Mutating a nanobody against a Vibrio barstar family protein

The target is a barstar family protein from Vibrio.

Target sequence: MRIDLIMIENENQLHELMANCFGFPDFYGKNWDAFWDCLCDPGLRNSDLPQVIEFVGSSHLKSTLPESFESLKGCFDGLSREFPNIGTRVDWN

Starting nanobody sequence: QLQLVESGGGLVQAGGSMRLSCAASRNVDILISGWHRQAPGKQRELVAKIDDGSTTYADSVKGRFTISRDNTKNTVYLQMNSLKVEDTAVYYCAALALTSSRTYWGQGTQVTVSS

All structures and binding effects described here are computed predictions, and none has been measured.

With S101G in place, the binder is predicted to roughly match the starting design. In the binder's CDR3 loop, S101 hydrogen bonds to the backbone of target R2 and rests against target I3. Glycine gives up both contacts but keeps the backbone-to-backbone hydrogen bond with target D4, and binder T103 now leans on D4 too. This suggests that the main chain matters more here than the serine side chain. The starting design is retained.

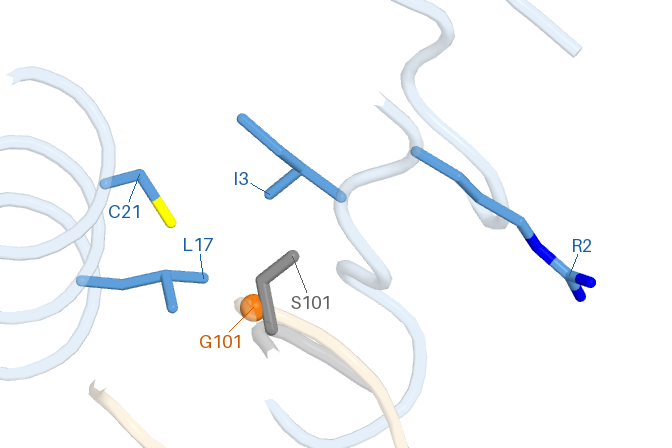
S101G with target R2, I3, L17 and C21, showing the old side chain in gray, the new residue in orange and the target's residues in blue. In every panel, a dashed line is a polar contact in that particular model; the text counts only contacts that most of the models share.

If D51L/S100R is introduced, the binder is expected to fall far behind the starting design. Binder D51, in CDR2, lies against target Q13 and hydrogen bonds to it, while S100 in CDR3 only grazes target R2. The mutant cannot be placed reliably on the target, so its contacts are unknown. Leucine cannot form the aspartate's hydrogen bond, and the new arginine might repel R2, but either mutation could be responsible. Neither is kept.

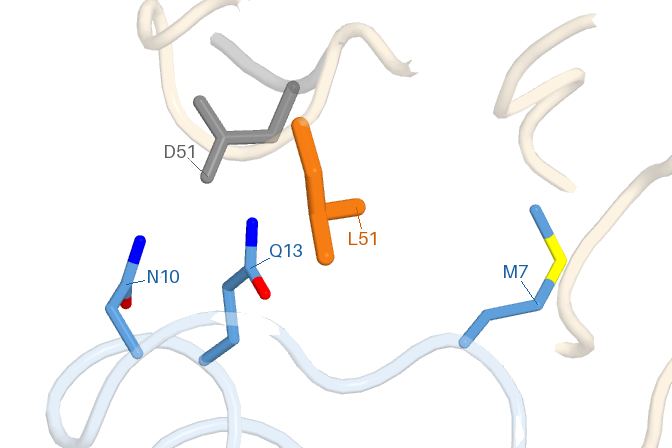
D51L laid onto the earlier design's pose, with target M7, N10 and Q13.

The candidate carrying A94L/S101G underperforms the starting design in predicted binding. At the base of CDR3, binder A94 touches target M7, as does the leucine replacing it. G101 again sheds the contacts with target R2 and I3, and binder T103 loses touch with target I6. Since S101G alone is neutral, suspicion falls on A94L, whose extra bulk may crowd a spot that alanine already fits. The pair is dropped.

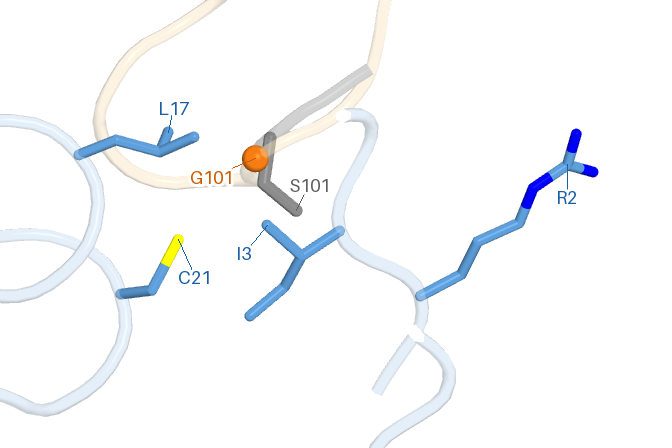
The S101G site of this candidate, with target R2, I3, L17 and C21.

The predicted effect of T99R on binding is detrimental. This CDR3 position only brushes target N20, whether it holds threonine or arginine, so the contacts do not explain the loss. The binder keeps T99.

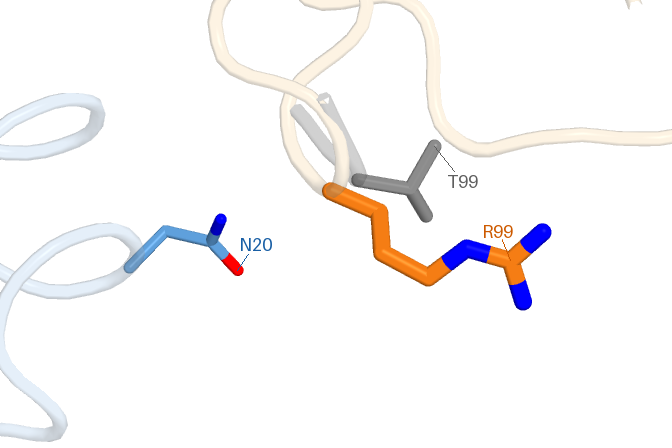
T99R with target N20.

With D51Y in place, the modelled binder underperforms the starting design. The tyrosine still lies against target Q13, but it trades the hydrogen bond to that residue for bonds to target N12 and E16. New hydrogen bonds need not be a gain, because polar groups must give up water to form them. A short side chain may simply fit better beside this target helix, and D51 stays.

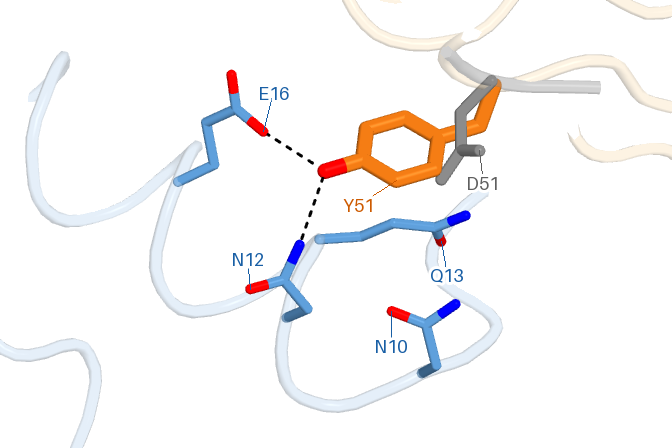
D51Y with target N10, N12, Q13 and E16.

If K49W/D51T is made, the starting design is expected to remain by far the better binder. In CDR2, binder K49 hydrogen bonds to the backbone of target I6 and M7, lies along target M7 and E9, and forms a salt bridge with E9. Tryptophan puts a large neutral ring in its place, while threonine alters the binder's hydrogen-bonding partner for target Q13. No dependable arrangement of the complex emerges, and the two effects cannot be separated. Both mutations are discarded.

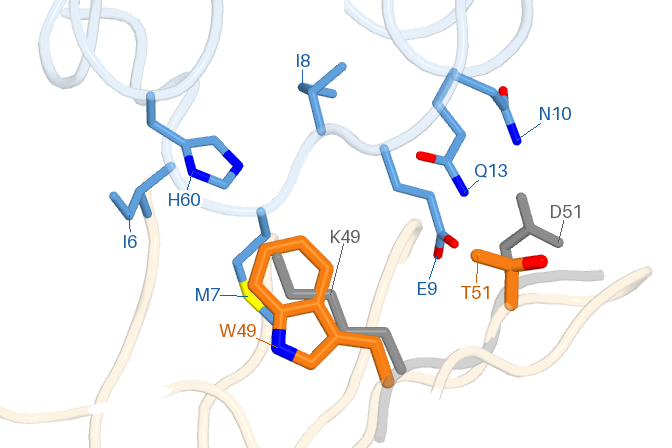
K49W/D51T with target I6, M7, I8, E9, N10, Q13 and H60.

The candidate carrying K49N is predicted to outperform the starting design. Asparagine keeps the hydrogen bond to the backbone of target M7 but loses the lysine's other contacts, including the salt bridge with target E9. Meanwhile, binder L96 in CDR3 gains a hydrophobic contact with target L17. An exposed salt bridge is often worth little, and a shorter, less flexible side chain may let the binder settle more favorably against this target loop. K49N is carried forward into the best design so far.

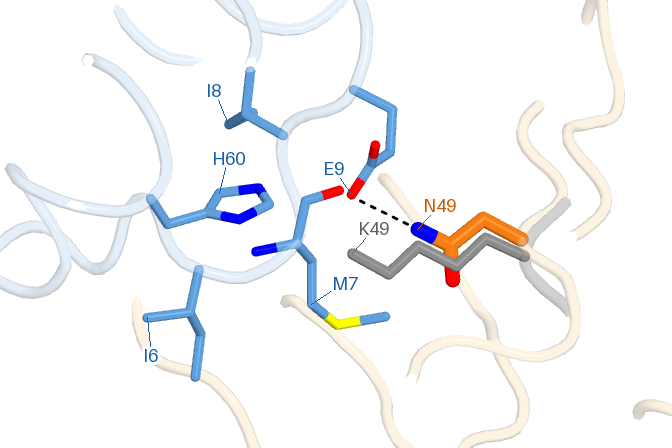
K49N with target I6, M7, I8, E9 and H60.

The computed effect of I32G/N49Y on binding is severely detrimental. Binder I32, in CDR1, nestles against target M7, I8 and Q13, and glycine removes that side chain entirely. Tyrosine replaces the small amide that bonds to the target M7 backbone with a bulky ring. A cavity, crowding or both could be at work, but the mutant has no trustworthy placement from which to judge. The pair is rejected.

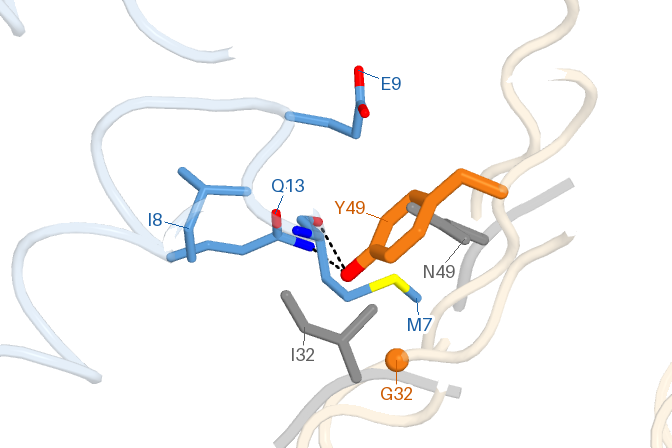
I32G/N49Y with target M7, I8, E9 and Q13.

With L96V in place, the binder is predicted to underperform the best design so far. Binder L96 spans target M7 and L17, whereas the shorter valine reaches only M7. Other packing loosens too: binder L31, I32 and L98 lose target L17, I8 and N20, respectively. Binder N49 picks up target E9 and Q13, and the backbone of binder S100 bonds to target N20, but these gains apparently cannot make up for the lost packing. L96 stays.

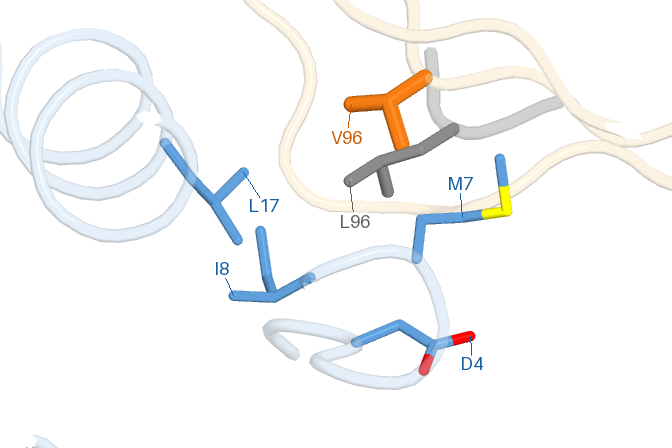
L96V with target D4, M7, I8 and L17.

If I32L/N49M/L96F is introduced, binding is expected to fall far below that of the best design so far. All three binder positions contact target M7, with I32 also reaching target I8 and Q13, and L96 reaching target L17. The replacements are all hydrophobic, yet they yield no reliable model of the complex. Shape and hydrogen bonding around M7 may matter more than added greasiness, although no single mutation can be blamed. None is kept.

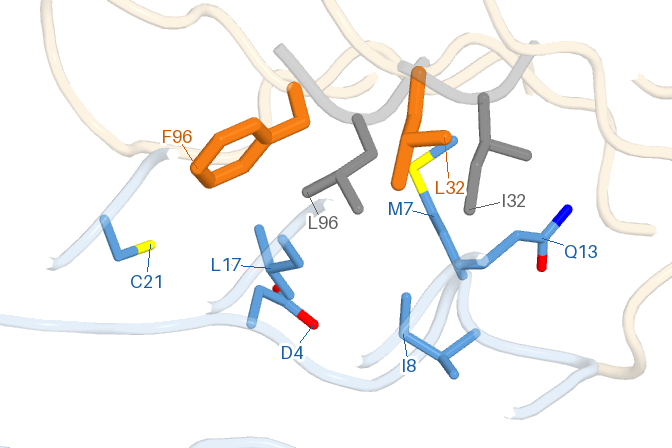
I32L and L96F with target D4, M7, I8, Q13, L17 and C21.

The candidate carrying L31F/T56V/S100T outperforms the best design so far in predicted binding. In CDR1, F31 keeps the leucine's contacts with target E16 and L17 and extends along the helix to Q13. In CDR2, V56 rests against target E9, which threonine hardly reached. Binder T100, like the serine before it, only skims target R2, and binder I32 loses target I8. Better packing at positions 31 and 56 is a plausible cause, though neither change is tested alone. All three mutations are carried forward.

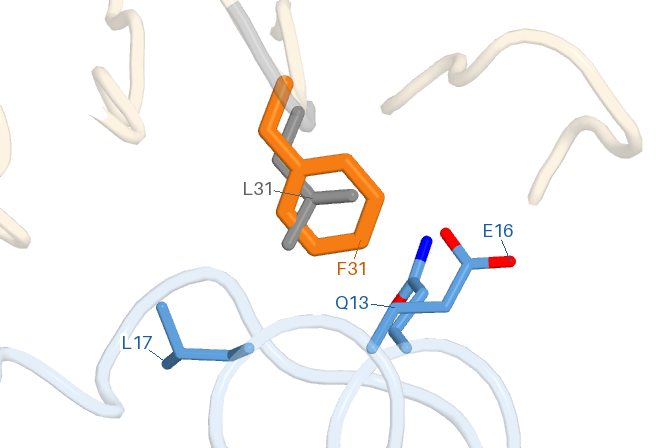
L31F with target Q13, E16 and L17.

The predicted effect of S101L on binding is about neutral. Leucine loses the serine's hydrogen bond to the target R2 backbone, keeps the contact with target I3 and adds target M1 and C21. Elsewhere, binder D51 comes close to the similarly charged target E16. The backbone bond from position 101 to target D4 persists, as it does with glycine, which again suggests that the side chain is secondary. The mutation is not adopted.

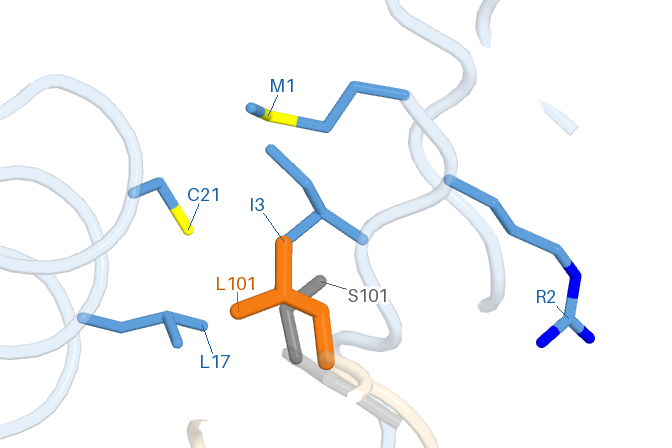
S101L with target M1, R2, I3, L17 and C21.

With D29A/S101G in place, the binder is predicted to outbind the best design so far. Position 29, in CDR1, has no lasting contact with the target before or after, and G101 keeps only the backbone bond to target D4. Binder L98 gains target L17, but binder F31 leaves the target helix and binder D51 approaches the negative charge of target E16. These contacts do not readily explain the gain. The earlier neutrality of S101G hints at a role for D29A, but that result comes from a different background. Both mutations are carried forward.

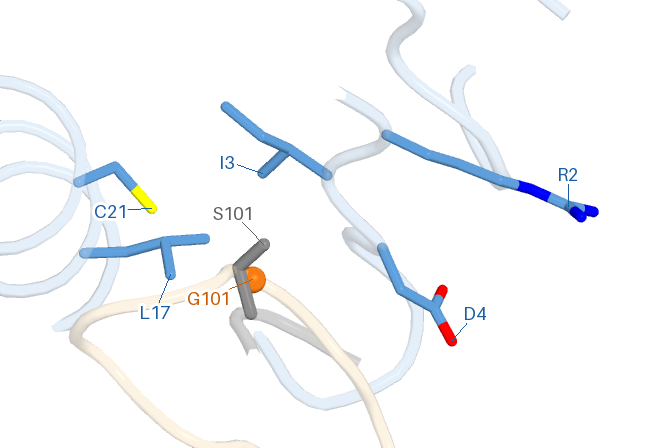
S101G with target R2, I3, D4, L17 and C21.

If L96I is made, the best design so far is expected to remain much the stronger binder. Like valine, isoleucine holds on to target M7 and loses target L17. Binder L98 loses L17 as well, and the return of binder F31 to target Q13, E16 and L17 does not rescue the candidate. Isoleucine is the same size as leucine but branches closer to the backbone, as valine does, so side-chain shape is the likely issue. L96 is retained.

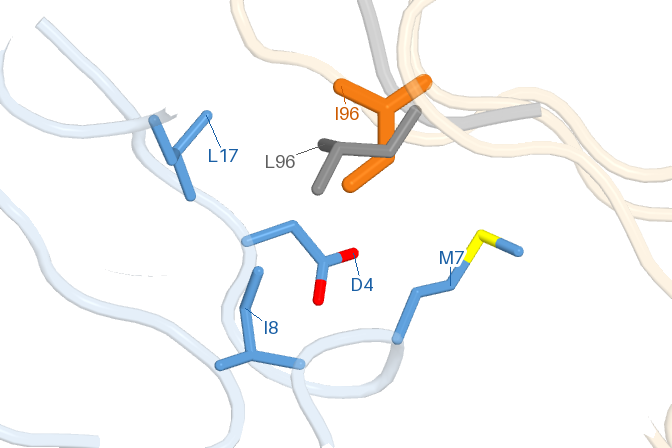
L96I with target D4, M7, I8 and L17.

The candidate carrying N49L/D51S/L98I falls far short of the best design so far in predicted binding. Binder L49 touches target M7 and E9 but cannot make the asparagine's hydrogen bonds to the M7 backbone and target Q13. Binder S51 removes the charge near target E16 and bonds to E9 and Q13. In CDR3, L98 lies against target L17 and N20 and shares a backbone bond with target C21, whereas I98 sits by Q13, E16 and L17. Binder L96 also loses L17, and binder W105 gains target I6. The interface seems to have shifted at the cost of useful contacts, though the blame cannot be apportioned. The set is dropped.

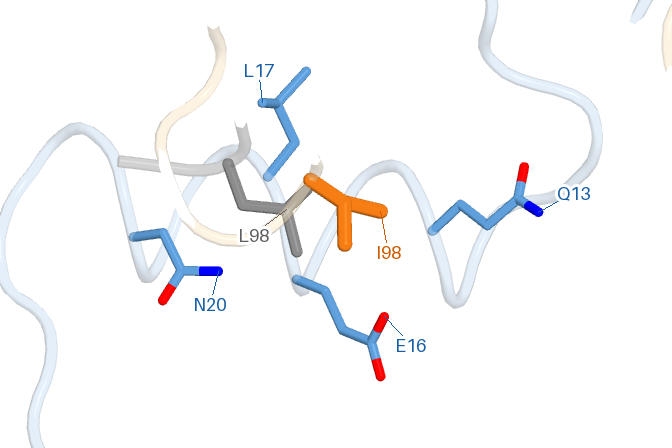
L98I with target Q13, E16, L17 and N20.

The computed effect of T99L on binding is roughly neutral. Binder T99 makes only glancing contact with target M1, N20 and C21, while leucine settles against N20. That contact is probably too peripheral to add much, and the best design so far is unchanged.

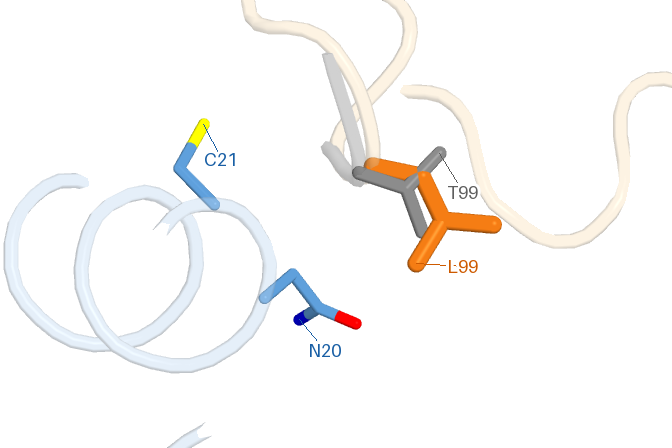
T99L with target N20 and C21.

The best design overall carries D29A/L31F/K49N/T56V/S100T/S101G. It is predicted to bind far better than the starting design, and its interface is modelled with confidence.

Final nanobody sequence: QLQLVESGGGLVQAGGSMRLSCAASRNVAIFISGWHRQAPGKQRELVANIDDGSTVYADSVKGRFTISRDNTKNTVYLQMNSLKVEDTAVYYCAALALTTGRTYWGQGTQVTVSS

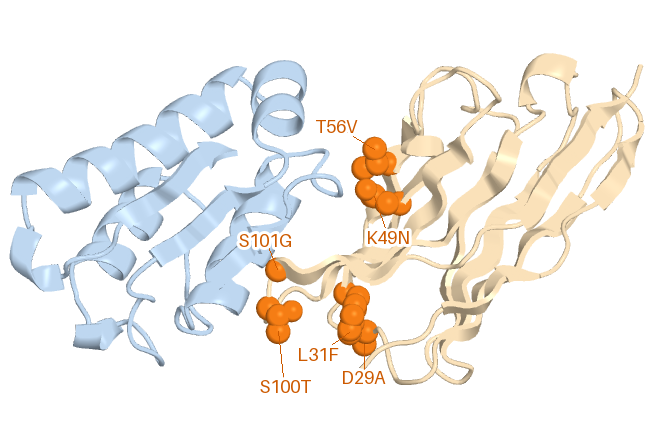
The whole final complex, with the target in pale blue, the binder in pale orange and the side chains that differ from the start as orange spheres.

The predictions favor a binder that covers target M7 and L17 with well-fitted hydrophobic side chains. The clearest preference is for leucine at binder position 96, which bridges the two where valine and isoleucine do not. Beside it, a small alanine appears to suit position 94. Binder L98, against target L17 and N20, and I32, against target Q13, are also worth keeping, although their replacements are tested only in combinations.

Around that patch, the predictions favor short polar residues in the binder's CDR2. Asparagine at 49 bonds to the target M7 backbone and Q13, and no candidate replacing aspartate at 51 does as well, despite its closeness to target E16. Binder positions 101 and 103 hold target D4 through hydrogen bonds, and because 101 uses its backbone, it accepts glycine, serine or leucine. Binder A29, F31, V56 and T100 belong to favorable combinations, but their individual worth is unresolved. The changes to avoid in the binder are branching near the backbone at 96, tyrosine at 51, arginine at 99 and, on the weaker evidence of combined mutations, extra bulk at 94 and hydrophobic or aromatic residues at 49.